# Editing an antibody Fv against the exosome component CSL4

The surface in question, on the exosome complex component CSL4 homolog (exos-1) of *Caenorhabditis elegans*, is a patch of strands and loops with a little helix, mixing hydrophobic and charged side chains. Every structure and binding effect described here is predicted by computation, not measured.

Target sequence: MLAETLVAPGDKVLDAIGEYRMGKGLYEANRRIFASVAGFVNVYGFRDKSDNLVQVIEVRRSEDQLDNELLPFHGAIVTAKVMAVGLRFAKCDIISIGDKVYKKRFSALLPKKKLRPLEPELSEPFKNFVRPNDYILAKVCEDAEIKDKFVLSIAEDELGVVLCRGRFGEPMQKVDWNTVVSTRTGKTEPRKMAKVPQKCTLPTQSVA

Starting Fv: VH: EVQLVQSGAEVKKPGESLKISCKASGYSFTSYWIGWVRQMPGKGLEWMGIIYPGDSDTNYAGKFKDQVTISADKSISTAYLQWSSLKASDTAMYYCARFYDYDYGYFDLWGQGTLVTVSS VL: DIQMTQSPSSLSASVGDRVTITCRASQSISSYLNWYQQKPGKAPKLLIYAASSLQSGVPSRFSGSGSGTDFTFTISSLQPEDIATYYCQQHYDFPYTFGQGTKVEIK

The predicted pose of the binder on its target:
């Protein structure tokens, strides 16, 4: 469920759209982004005409959750929530495929070896990449040894964290591809952020 | 029999090096993490770090990073905890333990402990 | 790091008493909490994992409950062999910190 960020009409969702494409349930006023309906904030991946993976931010009503009979399949781009971070795997729940939110959660594993492309040994701790309660864009993949759970990868540059909260539940803002900052404390944390294909960098603050 | 057997007690002086061992038997050594837990005299348990002997993937708690070295020799099913220069504050009981980390993480098998005493 | 705070730090109870120990996490850890028993002079022993799942071979008088930030460990009828220090440990996020321990004694 994407319900951890529940908003009402008129609530501010973002100070600026940044690298997101605006989806449904949102409107812009005074260069800020507000909810137009009551619902839950969601971010999903969308392939544009040039085959670039763009990040779409939306507000979904609870009644807009549809039973998607299509199971997560190999190669699918999904939105998943990181539930816990183990030493070799992060436990995740698959929430949606594209703009279709599942009524059920599907358990998945994110192996440490699937955090970066083609590296046989990662020396960095798992926490530099993802944390519990992060929302990620991930690709469903196969693993010969894991048959009873879905396996995810964020190894591609365009995959990774798209929404996250800090230690106090506060929203975090992207600084660059490997760093977020707390809106509350100003302290930074490492993350593997999903890159936008055209621009890899810093959202310039809002109004200008 | 499934067990972890640690090396014997050590009495050392500040500045000396030390390497203590944890030998596994009765299970596949390369398929489970081995962790190290410190217990200072009269104090609680502290997670130090952990190694996956199959590929030597090693993770340290921050206060122990660069203070100790965790290693393993899979040819003899043995994990190690090593100091290059001991301090009096390193006086403690040190446990090795097998860590299961598939669905849930927990220490399900413990060594008997190695008492390290560092005194001038 | 996630801090785990146990309460009380020690307690004394009679054989047959119901004993309750609490563990509070500094942030939500869902149900990723373990309970260990350490008898004097011995290595710790896993009793409960995933907040409420009893490890094989552990007597049924031990139980656990809770999720989020507040967890409870219960001995339904204290036995003489239950004299020990009890520790919680979170497995939600690295590093997997322990609580400070609760010493249980018989009156």
């Amino acid at each position: 469920m994407l319900a951890e960020t529940l908003v009402a009409p008129g609530d501010k969702v973002l100070d600026a759209i940044g690298e997101y494409r605006m989806g449904k349930g949102l409107y812009e006023a005074n260069r800020r982004i507000f909810a137009s309906v009551a619902g839950f904030v969601n971010v999903y991946g969308f392939r544009d005409k040039s085959d670039n993976l763009v990040q779409v931010i939306e507000v979904r009503r609870s009644e807009d959750q549809l039973d998607n009979e299509l199971l997560p399949f190999h190669g699918a781009i999904v939105t998943a929530k990181v539930m816990a971070v183990g030493l070799r795997f992060a436990k995740c729940d698959i929430i949606s495929i594209g703009d279709k939110v599942y009524k059920k959660r599907f358990s998945a594993l994110l192996p440490k070896k699937k955090l970066r492309p083609l590296e046989p040994e990662l020396s960095e701790p798992f926490k530099n990449f993802v944390r519990p309660n992060d929302y990620i864009l991930a690709k469903v993949c196969e693993d010969a040894e894991i048959k009873d759970k879905f396996v995810l990868s964020i190894a591609e540059d365009e995959l990774g964290v798209v929404l996250c909260r800090g230690r106090f539940g506060e929203p975090m803002q992207k600084v660059d591809w490997n760093t977020v900052v707390s809106t509350r404390t100003g302290k930074t944390e490492p993350r593997k952020m999903a890159k936008v294909p055209q621009k890899c960098t810093l959202p310039t603050q809002s109004v200008a | 029999e499934v067990q972890l057997v640690q090396s014997g007690a050590e009495v050392k002086k500040p500045g000396e090096s030390l390497k203590i061992s944890c030998k596994a038997s009765g299970y596949s050594f390369t398929s489970y993490w081995i962790g190290w837990v410190r217990q200072m005299p009269g104090k609680g348990l502290e997670w130090m770090g952990i190694i996956y002997p199959g590929d030597s993937d090693t993770n340290y708690a921050g206060k122990f990073k660069d203070q100790v070295t965790i290693s393993a020799d899979k040819s003899i099913s043995t994990a190690y905890l090593q100091w290059s220069s001991l301090k009096a504050s390193d006086t403690a009981m040190y446990y090795c333990a097998r860590f299961y980390d598939y669905d849930y993480g927990y220490f399900d098998l413990w060594g008997q402990g190695t008492l390290v005493t560092v005194s001038s | 790091d996630i801090q785990m705070t146990q309460s009380p730090s020690s307690l004394s109870a009679s054989v047959g008493d119901r004993v309750t120990i609490t563990c509070r996490a500094s942030q939500s850890i869902s149900s990723y909490l373990n309970w260990y028993q350490q008898k004097p002079g011995k290595a710790p022993k896993l009793l409960i994992y995933a907040a409420s799942s009893l490890q094989s071979g552990v007597p049924s008088r031990f139980s656990g409950s809770g999720s989020g930030t507040d967890f409870t460990f219960t001995i339904s009828s204290l036995q003489p062999e239950d004299i020990a220090t009890y520790y919680c440990q979170q497995h939600y996020d690295f590093p997997y910190t322990f609580g400070q321990g609760t010493k249980v004694e018989i009156k």

Binder residues carry H: or L: for the heavy or light chain, and target residues have no prefix. Numbering is sequential along each chain.

## H:aspartate 103 to glycine, L:histidine 91 to serine, L:phenylalanine 94 to threonine

This variant ranks far better than the start and becomes the running best. The starting Fv cannot be placed reliably on the target, but now H:Gly103 in CDR-H3 makes a main-chain hydrogen bond with the backbone of Gly86. Losing a side chain may let the loops approach. Neither new CDR-L3 residue holds a steady contact, though either could help indirectly.

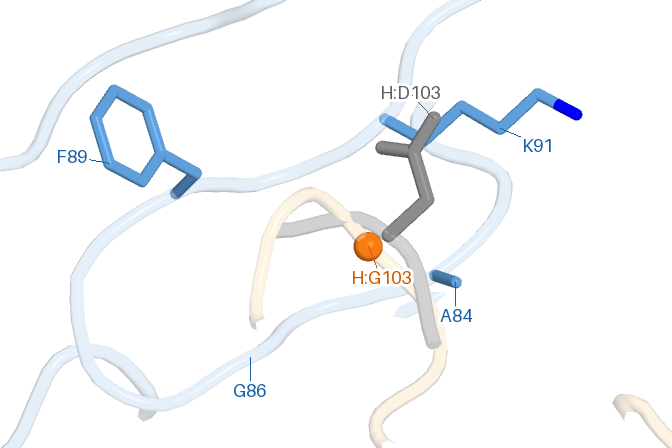
H:aspartate 103 to glycine, with the old residue gray, the new one orange and target Ala84, Gly86, Phe89 and Lys91 blue. In every panel, a dashed line is a polar contact in that particular model; the text goes by what most predictions agree on, which may be fewer bonds.

## H:tyrosine 102 to aspartate, H:glycine 103 to tyrosine, L:serine 91 to tyrosine

Together these rank far worse than the running best. H:Tyr102 lay against Phe89 and Leu109; in a shifted pose, the aspartate instead bonds to the backbone of Leu87 and Arg88, while H:Asp101 loses its hold on that loop. H:Tyr103 trades glycine's hydrogen bond for packing against Ala84, Gly86 and Lys91, and L:Tyr91 finds no partner. The gains apparently do not repay the losses.

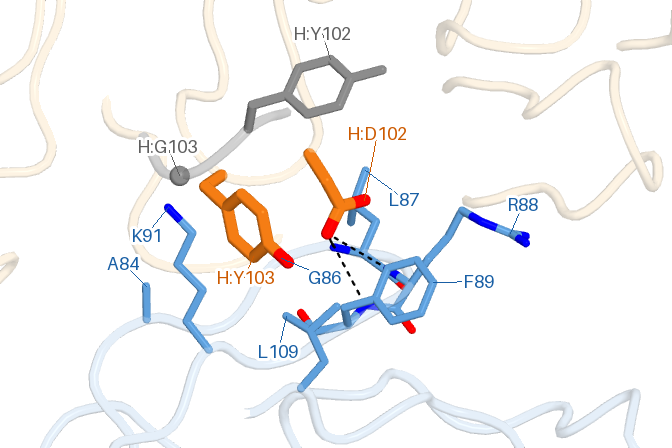
H:tyrosine 102 to aspartate and H:glycine 103 to tyrosine, with Gly86, Leu87, Phe89 and Lys91.

## H:tyrosine 102 to leucine, H:glycine 103 to serine, L:aspartate 93 to serine

The variant ranks far worse and has no dependable pose. It removes the aromatic ring on Phe89 and Leu109, the glycine at Gly86 and the charge that paired L:Asp93 with Lys127. Any of these could matter.

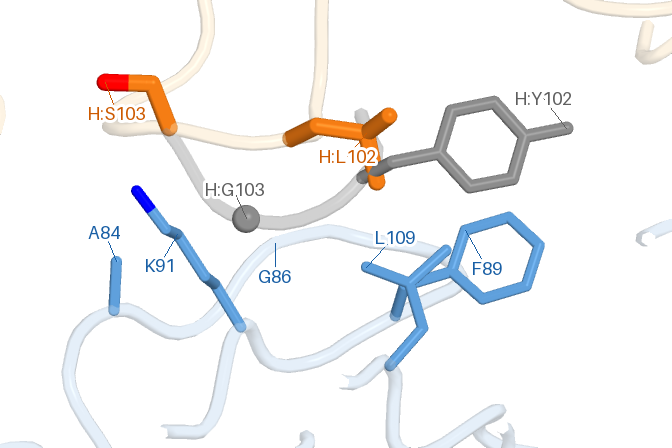
H:tyrosine 102 to leucine and H:glycine 103 to serine, with Gly86, Phe89 and Leu109.

## H:glycine 103 to valine, L:tyrosine 32 to valine, L:tyrosine 96 to tryptophan

Again the result ranks far worse, and its placement is uncertain. L:Tyr32 covered Ala84 and bonded to the Val85 backbone, which a valine side chain cannot do. Extra bulk at H:103, beside Gly86, or at L:96, against Leu87, may also crowd the target loop.

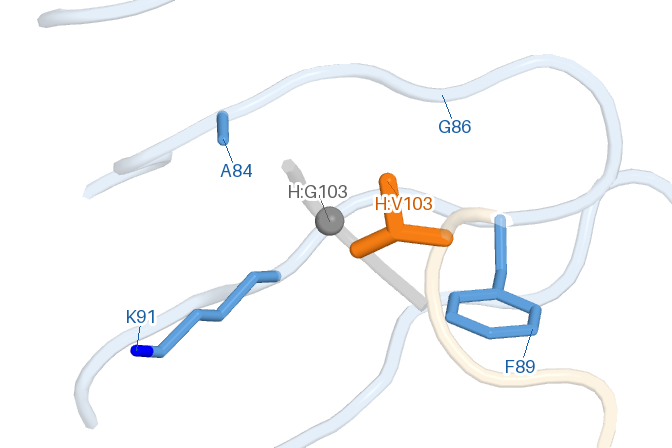
H:glycine 103 to valine, with Ala84, Gly86, Phe89 and Lys91.

## H:tyrosine 102 to aspartate, H:glycine 103 to aspartate, L:aspartate 93 to serine

This combination ranks worse. The pose shifts, H:Asp102 replaces none of the tyrosine's packing, and H:Asp103 only grazes Lys149. L:Ser93 meets Ala84 and the Val85 backbone in place of the Lys127 salt bridge. H:Asp57 gains a bridge to Lys112, but H:Asp101 lets go of Gly86 and Leu87.

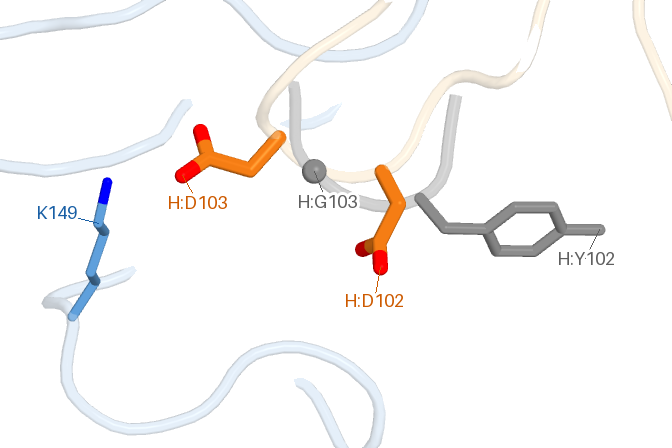
H:glycine 103 to aspartate and H:tyrosine 102 to aspartate, with Lys149.

## H:serine 31 to tyrosine, H:tyrosine 102 to asparagine, H:glycine 103 to tyrosine, L:serine 91 to glutamate

The variant ranks better, and all four edits carry forward. In a shifted pose, H:Tyr103 lies on Lys91, Ser107 and Leu109, hydrogen bonds to target Asp93 and offers its backbone to Lys91. L:Glu91 adds a salt bridge to that lysine, where serine had no partner. H:Asn102 makes only light contacts and H:Tyr31 nothing steady, while H:Ile50 and H:Phe99 close on Leu87.

Tyrosine at H:103 appeared earlier in a losing variant, so its value probably depends on its neighbours. Here ring and carboxylate suit the lysine's aliphatic stem and charged tip.

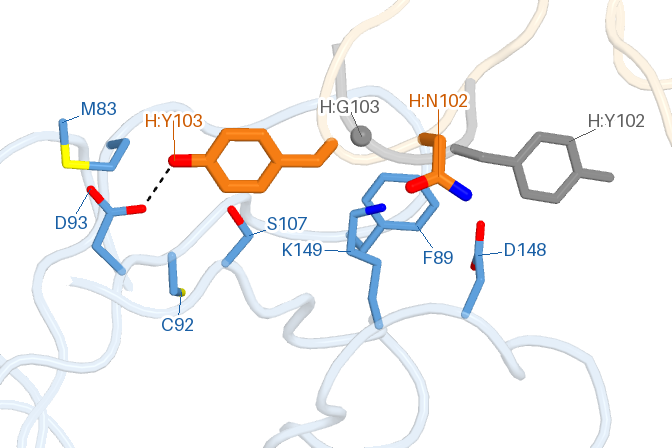
H:glycine 103 to tyrosine and H:tyrosine 102 to asparagine, with target Phe89, Asp93, Ser107 and Asp148.

## H:aspartate 55 to tyrosine

On its own, this edit ranks far worse than the new running best and leaves no reliable pose. H:Asp55 in CDR-H2 formed a salt bridge with Arg88. A bulky neutral ring cannot replace that pairing, which suggests the charge matters.

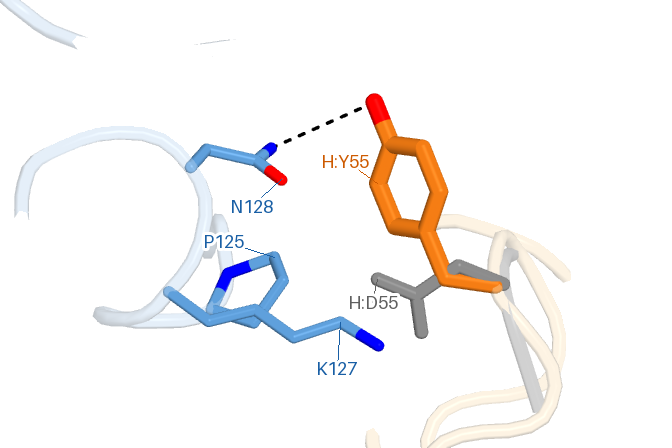
H:aspartate 55 to tyrosine, with the old binder laid onto the new pose and Pro125, Lys127 and Asn128 drawn.

## H:tyrosine 31 to serine, H:glycine 105 to serine

This pair probably ranks worse. H:31 has no steady contact either way, and H:Ser105 brushes Lys91 just as glycine did, so the contacts offer no explanation.

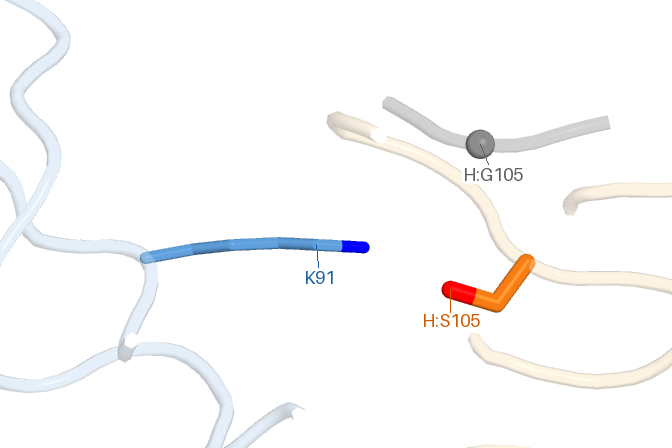
H:glycine 105 to serine, with Lys91.

## H:tyrosine 31 to serine, H:tyrosine 100 to threonine, L:serine 30 to aspartate

These edits rank far worse. All are peripheral: H:100 loses a faint contact with Asp148, and L:30 goes from grazing Met83 to grazing Ser107. Yet the pose shifts, taking H:Tyr103 off Lys91 and breaking the bridge from H:Asp57 to Arg88. Residues at the rim may help position those at the centre.

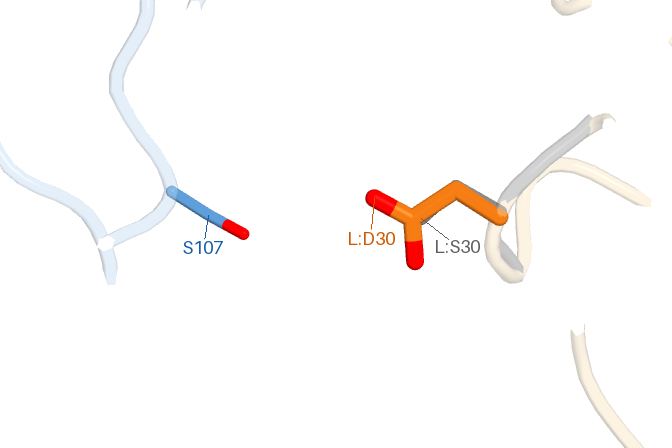
L:serine 30 to aspartate, with Ser107.

## H:tyrosine 31 to serine, L:tyrosine 92 to tryptophan

The design ranks far worse and docks differently. L:Tyr92 rested on Ala84 and Pro132, whereas the tryptophan sits on Phe89, Leu109 and Ile146. The larger ring may not fit the original spot.

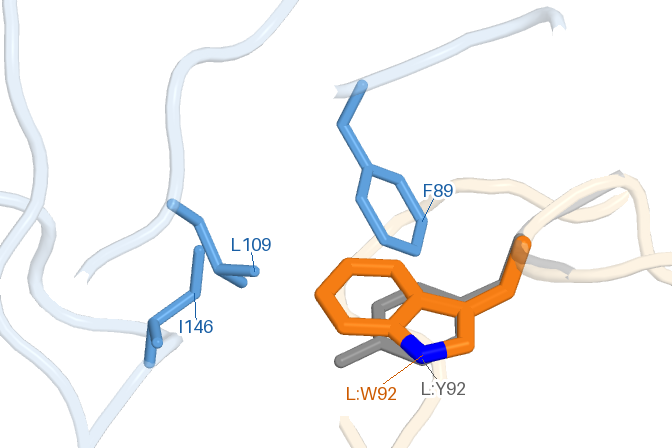
L:tyrosine 92 to tryptophan, with Phe89, Leu109 and Ile146.

## H:tyrosine 31 to serine, H:glycine 105 to serine, L:serine 30 to tyrosine

This variant ranks far worse, with no trustworthy placement. The two heavy-chain edits alone kept a pose, so suspicion falls on L:Tyr30. Serine there only skimmed Met83, and there may be little room for a ring.

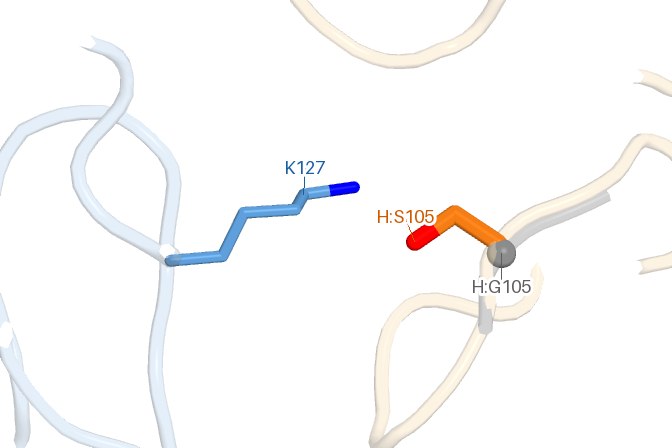
H:glycine 105 to serine, with the old binder laid onto the new pose and Lys127 drawn.

## H:aspartate 101 to glutamate, H:leucine 109 to tyrosine

The pair ranks better and becomes the running best. H:Asp101 leaned only on Phe89. Glutamate, one methylene longer, keeps that contact, adds Leu87 and hydrogen bonds to the backbone of Leu87 and Arg88. H:Tyr109, like the leucine, has no steady target contact, so the added reach is the likelier cause, though it is not tested alone.

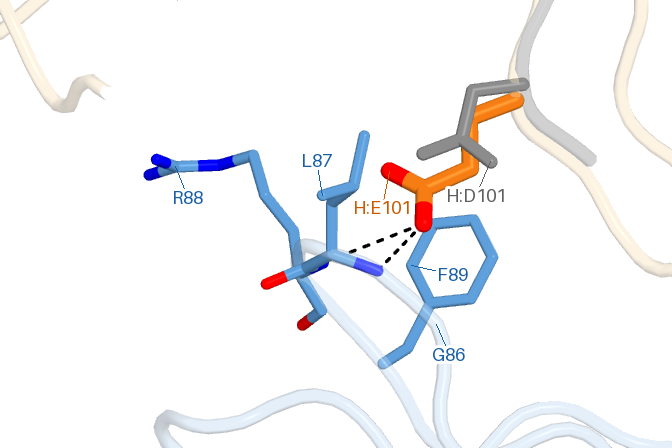
H:aspartate 101 to glutamate, with Gly86, Leu87, Arg88 and Phe89.

## L:tyrosine 96 to phenylalanine

Without this hydroxyl, the design ranks worse. The ring still meets Leu87, while elsewhere L:Tyr32 leaves Met83 and the H:Asn102 backbone gains a bond to Lys91. The hydroxyl may support the surrounding loops, but no direct contact accounts for its value.

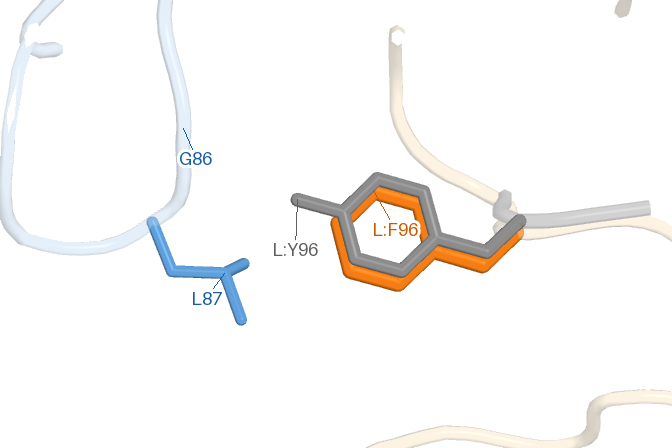
L:tyrosine 96 to phenylalanine, with Gly86 and Leu87.

## H:tyrosine 31 to serine, H:tyrosine 104 to phenylalanine

The variant ranks about the same, and the running best stands. H:31 gives up a marginal contact with Glu145, and either ring at H:104 just reaches Lys91, so this hydroxyl seems dispensable.

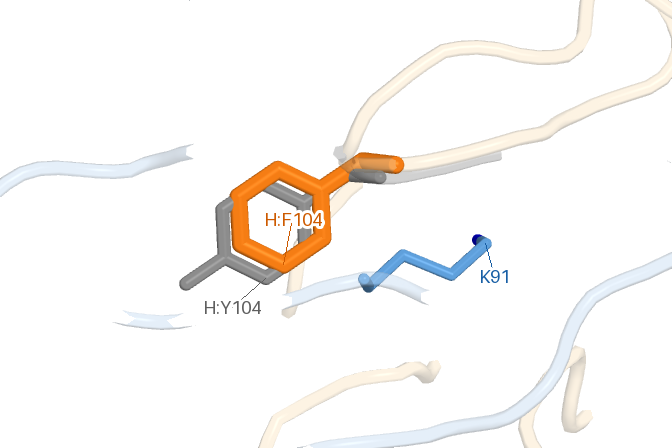
H:tyrosine 104 to phenylalanine, with Lys91.

## H:tyrosine 31 to serine, H:aspartate 55 to glutamate, L:serine 28 to aspartate

These three rank slightly better and are kept. H:Glu55 preserves the salt bridge with Arg88, which gains a hydrogen bond from H:Tyr52 and loses its bridge to H:Asp57. H:Asn59 joins the packing around Leu87, and the H:Asn102 backbone bonds to Lys91. Neither H:Ser31 nor L:Asp28 engages the target steadily, so the small gain may come from the rearrangement around Arg88.

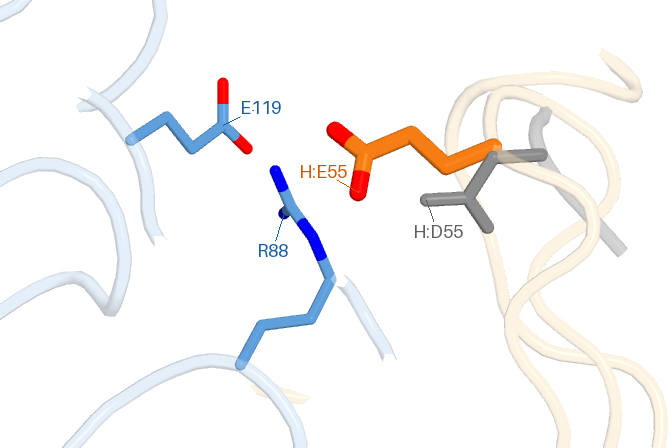
H:aspartate 55 to glutamate, with Arg88 and Glu119.

## H:glutamate 55 to aspartate, H:glycine 105 to asparagine, L:aspartate 93 to glutamate

The result ranks slightly worse. H:Asp55 still pairs with Arg88 and also meets Leu122, but L:Glu93 loses the Lys127 bridge. H:Asn105 gains a hydrogen bond to Lys91 while the H:Tyr103 backbone and L:Glu91 lose their bonds to it, suggesting competition for one lysine.

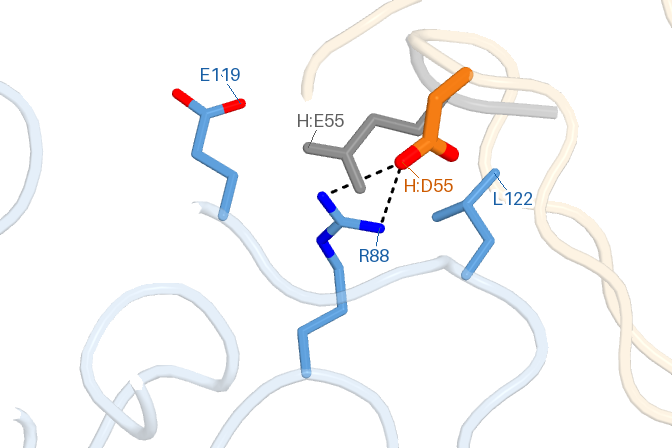
H:glutamate 55 to aspartate, with Arg88, Glu119 and Leu122.

## The overall best and what the target wants

The best design is the variant that introduces H:Glu55 and L:Asp28. It retains H:Glu101, H:Asn102, H:Tyr103, H:Tyr109, L:Glu91 and L:Thr94, ranks far better than the start and has a confidently predicted interface.

Final Fv: VH: EVQLVQSGAEVKKPGESLKISCKASGYSFTSYWIGWVRQMPGKGLEWMGIIYPGESDTNYAGKFKDQVTISADKSISTAYLQWSSLKASDTAMYYCARFYENYYGYFDYWGQGTLVTVSS VL: DIQMTQSPSSLSASVGDRVTITCRASQDISSYLNWYQQKPGKAPKLLIYAASSLQSGVPSRFSGSGSGTDFTFTISSLQPEDIATYYCQQEYDTPYTFGQGTKVEIK

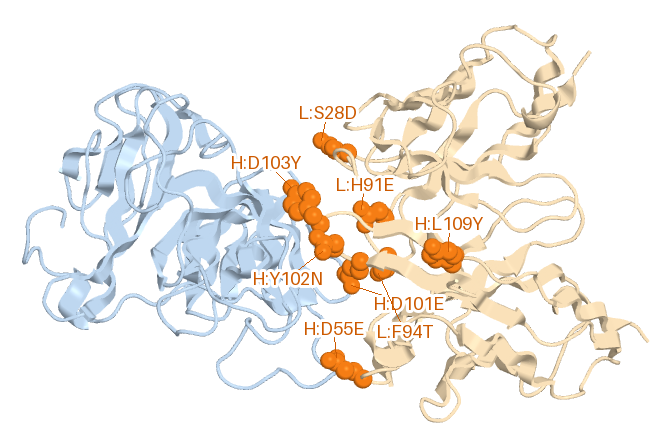
The final complex, with the target pale blue, the binder pale orange and side chains that differ from the start as orange spheres.

The predictions favor a binder built around Leu87, Arg88 and Lys91. Leu87 takes a largely hydrophobic enclosure that includes H:Trp33, H:Ile50, H:Phe99 and L:Tyr96, with glutamate at H:101 reaching the loop's backbone. Arg88 takes either acid at H:55, supported by H:Tyr52. Lys91 takes tyrosine at H:103, glutamate at L:91 and the backbone of H:Asn102. At the edge, L:Tyr32 and L:Tyr92 cover Ala84, and aspartate at L:93 pairs with Lys127.

The predictions argue most directly against replacing the H:55 acid with tyrosine or removing the L:Tyr96 hydroxyl. Combined edits also caution against larger rings at L:30 and L:92 and, less firmly, against replacing H:Gly105.